# Editing a minibinder against 1,4-dihydroxy-6-naphthoate synthase

The target, from Flavobacteriales: MKDCLIYTNIEENSKLFSHEIQDIVSENGETFLEKNSDFDLKKSKNFPDGFLYFRSILEISIKDDSDEILIINSILNLLWNNNISAIASCDFEDKLIHKGGYKNQSIPF

The starting binder, 67 residues long: SKLSEARIARLVQTLPEKTLIKLFEGAKDQEEKNKKFDEIVEKAVEISDKYSEEELIKKIEELIEKQ

This is the structural model for those sequences.
């Protein structure tokens, strides 16, 4: 399994998580949405591109024989195209579009 | 194992407030704070394959103290 954390602000009951992200991952992996325990708006003022801004972590586990780059890029583009901020953190982030979004000025905030 | 830049940035952002005050010491505005943060993250990425995450946190604190 190849794992990725996507920091974002989506909710469990949103169609983005319950429908569209599930469709992208499909049979190639599993998803889990949890609260970001590091969320801290006051502290985040020191790191405007930082992870403390995000309320949620989308955990994605992808099967080893699946295309993790395509799957994660599709999710990131889905979120960004919906004007939702998101940053991916994983071992392969350098191969993702905009390197997963960290410190990228073109993604929504 | 080697840690990604984004994961290291997260580690630095979650350091104790006392340590973050030292990191930003002398910074006059947000641009200077960002430069100090970026420099520490870059240095930590360079050494990240030599240490466990717990050891790397201690090394990051040492780097901040030396600046």

The site centres on a target loop running from F47 to L52, beside helical residues K43 and N46. It also takes in strand residues Y7 and S89, along with D38, E93, Y102 and K103. The binder meets it mainly through its first helix, with further contacts from the second and third.

All structures and outcomes here are computer predictions, and none is measured. Each trial edits the binder and is compared with the working design, the best one so far.

## Trial 1: Q13->E and T14->K

What do Q13->E and T14->K do in the first helix? Predicted binding is much stronger, and both edits enter the working design.

T14 rests against target D38, and lysine adds a salt bridge to that acid. Q13 lies against target F47, G50 and L52 and hydrogen-bonds to the F51 backbone. Glutamate keeps F47 and forms a backbone hydrogen bond with target K43, though it sits near the like-charged D49. Binder R10 also gains a hydrogen bond to target S89, while binder L15 loses its bond to K43. The new charge pair may help, but neither edit can be credited alone.

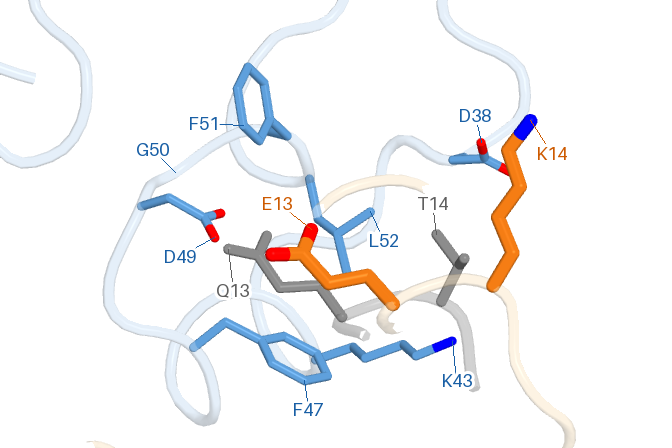
Q13->E and T14->K near target D38, K43, F47 and D49, with old side chains gray, new ones orange and target residues blue. Dashes in these pictures mark polar contacts in a single prediction; a bond that most other predictions lack is treated as absent in the text.

## Trial 2: R10->N

How does R10->N fare in the same helix? It ranks lower and is dropped.

Arginine hydrogen-bonds to target Y7 and S89 and lies against Y7 and F51. Asparagine keeps the Y7 bond and the F51 contact but loses the rest, perhaps because it lacks arginine's reach or charge.

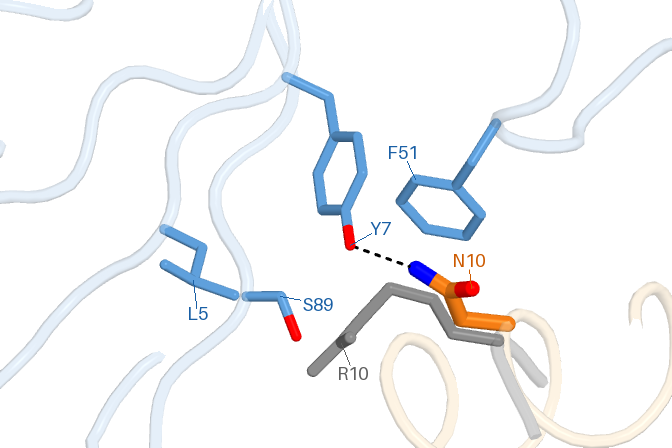
R10->N beside target Y7, F51 and S89.

## Trial 3: E13->M

What follows from E13->M, which trades an acid for a nonpolar chain? The modelled interaction gets much weaker, so E13 stays.

Methionine would remove the repulsion with target D49 and might suit F47, yet the binder has no reliable placement. A polar group may matter here, though there are no new contacts to confirm it.

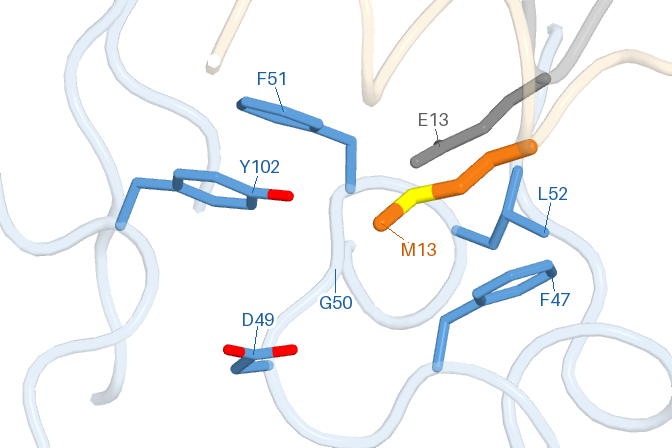
E13->M near target F47, D49, F51 and L52.

## Trial 4: K14->L and L15->V

What happens with K14->L and L15->V, where the first helix runs into a loop? The pair ranks far lower and is discarded.

Leucine cannot form K14's salt bridge with target D38, and L15 only grazes target K43. With no dependable model of the complex, this trial cannot separate the edits.

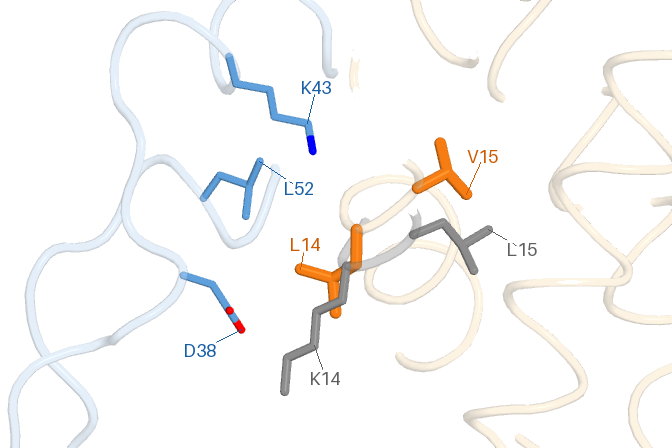
K14->L and L15->V near target D38, K43 and L52.

## Trial 5: L15->V

And L15->V by itself? Predicted binding is again much weaker, so leucine remains.

The binder finds no convincing position, which L15's slight target contact does not explain. Valine, branched close to the backbone, may disturb the binder's own loop. This edit could account for the previous result without K14->L.

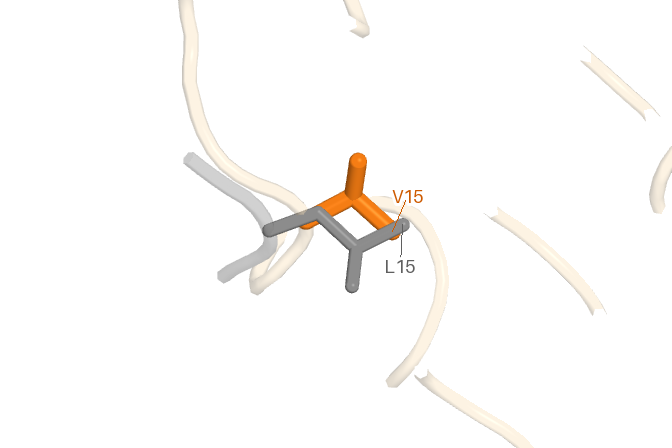
L15->V, with no target residue near enough to be drawn.

## Trial 6: E5->S and F37->Y

How do E5->S in the first helix and F37->Y in the third affect the design? It ranks far lower, and neither is kept.

Serine still touches target Y102 but gives up E5's salt bridge to K103. Tyrosine keeps F37's contact with target F47 and loses P48. Binder A6 also loses its backbone hydrogen bond to target E93, and a new salt bridge from binder R7 to target D91 evidently does not compensate.

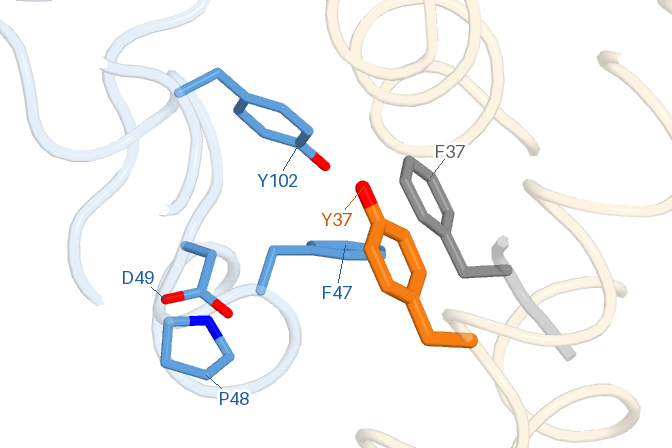
F37->Y near target F47, P48, D49 and Y102.

## Trial 7: F24->M

What does F24->M do in the second helix? The modelled interaction gets much weaker, and F24 stays.

The phenylalanine ring lies against target N46 and F47. With methionine, the complex cannot be modelled with confidence. A flexible chain may be a poor substitute for a flat ring against this aromatic surface.

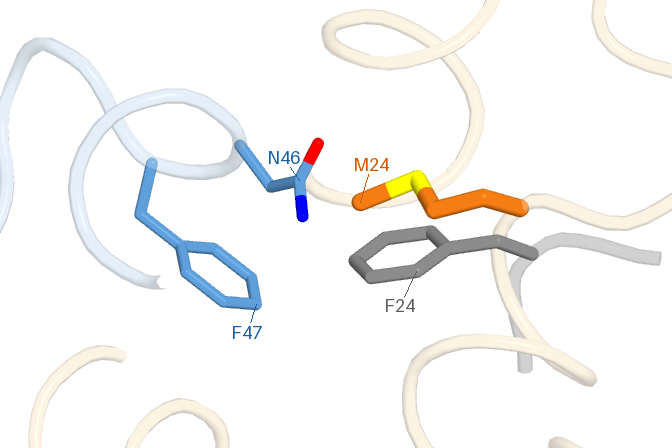
F24->M beside target N46 and F47.

## Trial 8: R7->E and D38->F

What comes of R7->E in the first helix with D38->F in the third? Predicted binding is much weaker, so both are set aside.

Binder D38 forms a salt bridge with target K103, which phenylalanine cannot do. R7 only brushes target S89 and D91, but glutamate would bring an acid near that aspartate. Either could contribute, and no trustworthy arrangement emerges to tell them apart.

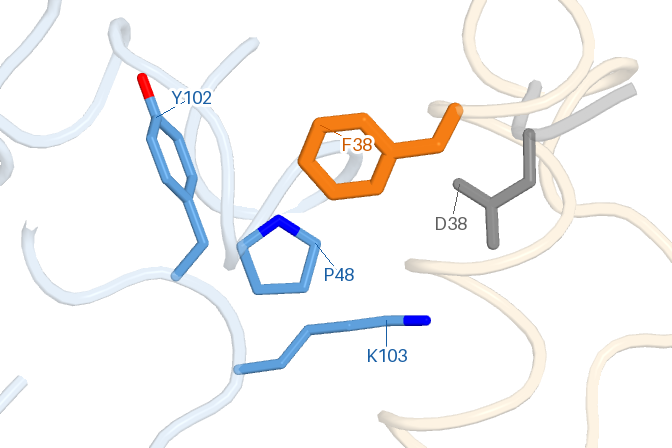
Binder D38->F near target P48, Y102 and K103.

## Trial 9: R10->I and L20->A

How does the design respond to R10->I with L20->A in the second helix? It ranks far lower, and the working design is unchanged.

Isoleucine cannot make arginine's hydrogen bonds to target Y7 and S89, and alanine offers less surface than L20 to target F47. The binder's placement becomes uncertain, and the blame cannot be divided.

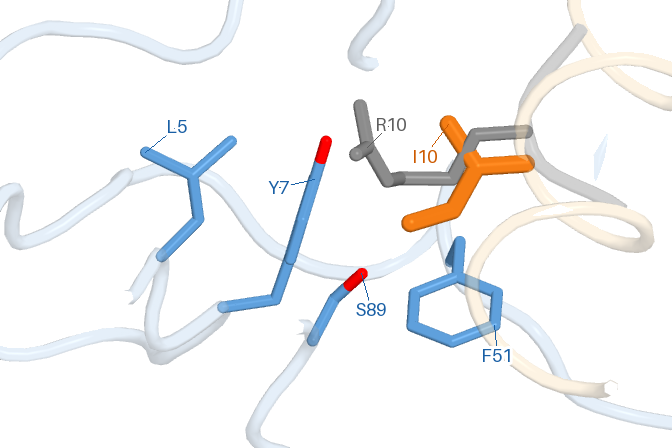
R10->I beside target Y7, F51 and S89.

## Trial 10: E5->S

What does E5->S do alone? The modelled interaction gets much weaker, so glutamate is retained.

As before, the target Y102 contact survives, while the salt bridge to K103 and binder A6's bond to target E93 disappear. The acid probably helps anchor this end of the helix. Since this edit is so costly alone, trial 6 says little about F37->Y.

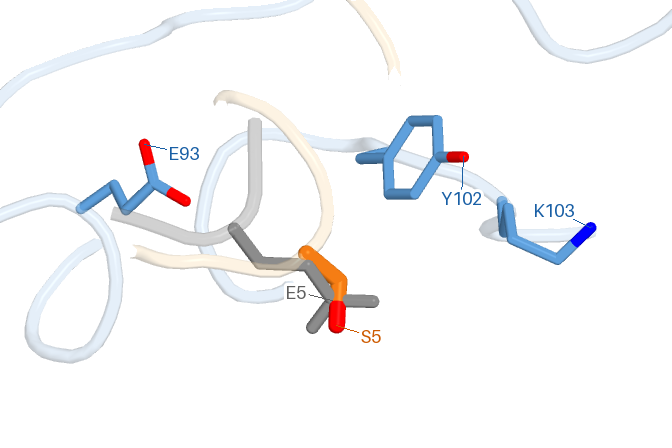
E5->S near target E93, Y102 and K103.

## Trial 11: R10->Y and E13->Y

What is the effect of R10->Y and E13->Y together? They rank far lower and are not carried forward.

R10 normally reaches target Y7, F51 and S89, and E13 meets K43 and F47. Tyrosines remove both charges and put bulky rings on one face of the helix. Crowding is plausible, but the model is too uncertain to show it.

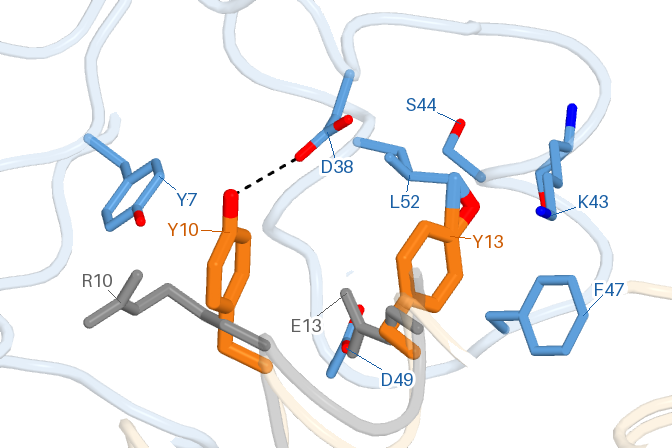
R10->Y and E13->Y near target Y7, K43, F47 and D49.

## Trial 12: R10->Q

How does R10->Q compare with arginine? Predicted binding is much weaker, and R10 stays.

Glutamine keeps the hydrogen bonds to target Y7 and S89 and the packing against Y7 and F51, so the contacts do not explain the drop. Every replacement tried here lacks arginine's positive charge, which may be what matters.

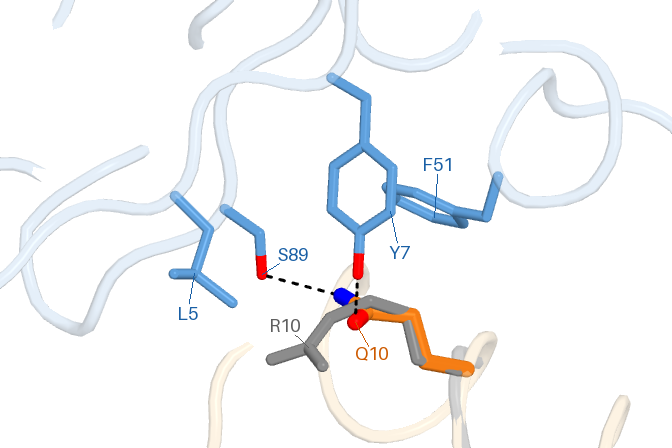
R10->Q beside target Y7, F51 and S89.

## Trial 13: F37->R

What does F37->R do in the third helix? Predicted binding is much stronger, and the edit joins the working design.

Phenylalanine touches target F47 and P48. Arginine gives up P48 but keeps F47, adding a salt bridge to D49 and a hydrogen bond to Y102. Its long stem appears to suit the ring while its charged tip pairs with the neighbouring acid. Elsewhere, binder E5 gains a backbone hydrogen bond to target E93, and the gain comes despite K14 losing its salt bridge to target D38.

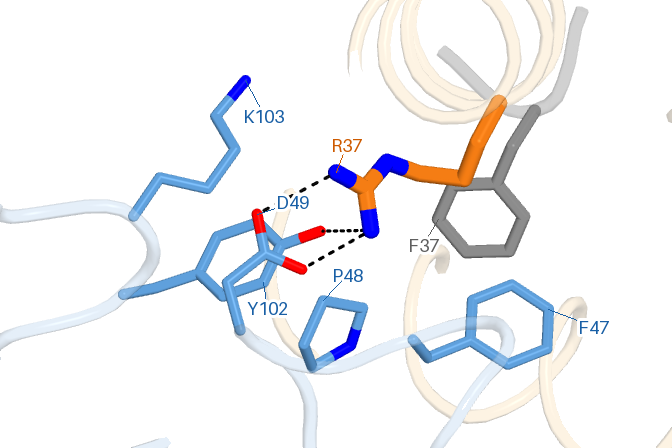
F37->R near target F47, P48, D49 and Y102.

## Trial 14: F24->N and Q30->E

What happens when F24->N is paired with Q30->E in the third helix? The design ranks far lower, and both are dropped.

F24 covers target N46 and F47, while Q30 touches P48 and hydrogen-bonds to the N46 backbone. Neither replacement holds a stable contact. Binder K33 and R37 also lose their hydrogen bonds to target N46 and Y102, suggesting that this side of the interface loosens.

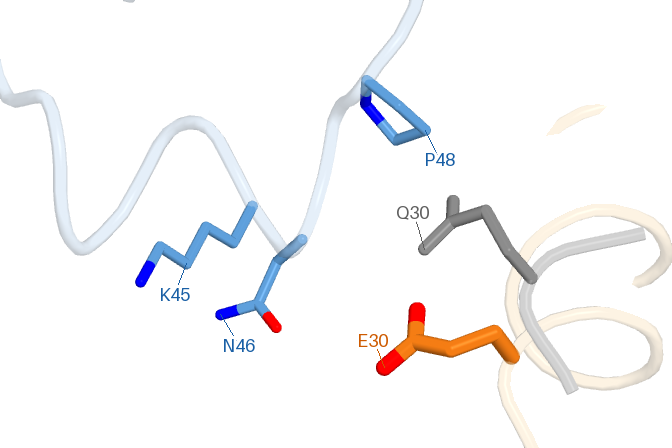
Q30->E near target K45, N46 and P48.

## Trial 15: A6->L and F24->R

How do A6->L in the first helix and F24->R fare? The modelled interaction gets much weaker, so neither is adopted.

Leucine keeps alanine's contacts with target F51 and S89 and also presses against E93 and Y102, but the backbone hydrogen bond to E93 goes. Arginine at 24 loses target F47 and scarcely reaches N46. The result fits the earlier losses of the F24 ring, though leucine may share responsibility.

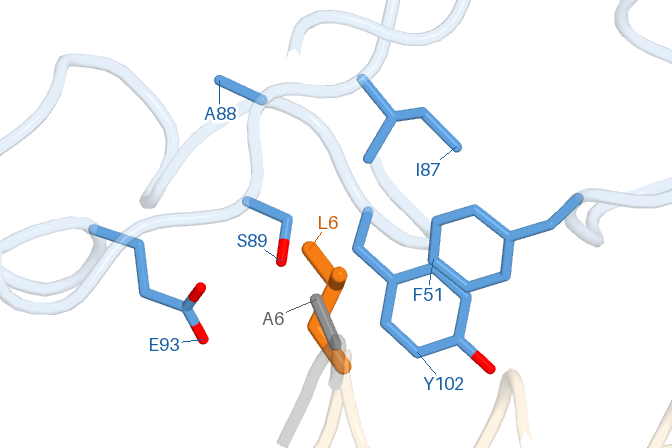
A6->L near target F51, S89, E93 and Y102.

## Trial 16: L20->F

What does a larger side chain do in L20->F? It ranks far lower, and L20 stays.

Leucine touches target F47, whereas phenylalanine also reaches K43, N46 and L52. However, binder E5 loses its contacts with target E93, Y102 and K103. The ring may shift the binder, gaining local packing at the expense of a distant anchor.

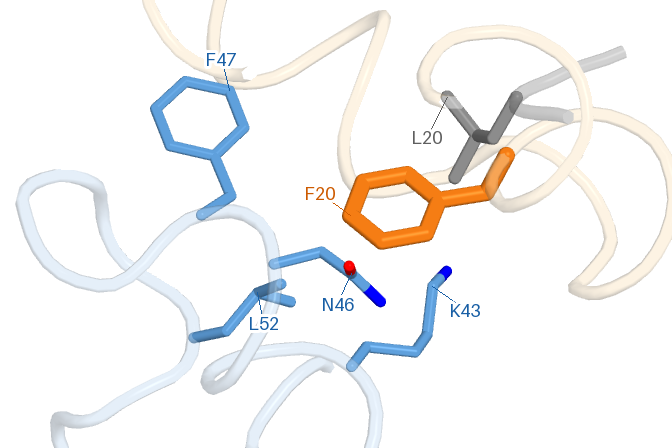
L20->F beside target K43, N46, F47 and L52.

## The final design

The best design comes from trial 13 and carries Q13->E, T14->K and F37->R: SKLSEARIARLVEKLPEKTLIKLFEGAKDQEEKNKKRDEIVEKAVEISDKYSEEELIKKIEELIEKQ

It ranks far above the start, with a confidently modelled interface.

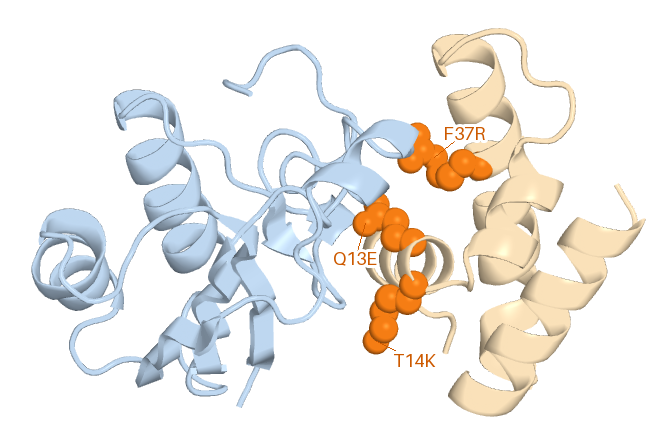
The final complex, with the target pale blue, the binder pale orange and the changed side chains as orange spheres.

## What this target wants

The predictions favor surrounding target F47 with binder L20, an aromatic F24 and the stems of E13 and R37. Around that patch, they favor arginine at 37 for target D49 and Y102, arginine at 10 for Y7, F51 and S89, and an acid at 5 for K103. E13 and K14 are supported as a pair, with E13 bonding to the backbone of target F51 and L52 in the final model.

Binder S4 and A6 hold target E93, Q30 and K33 hold N46, and binder D38 pairs with target K103, though none of these is tested alone.

The predictions argue against neutral replacements at 5 and 10, methionine at 13, valine at 15, phenylalanine at 20 and loss of the ring at 24. Extra packing is no guarantee of stronger predicted binding, especially when polar anchors elsewhere give way.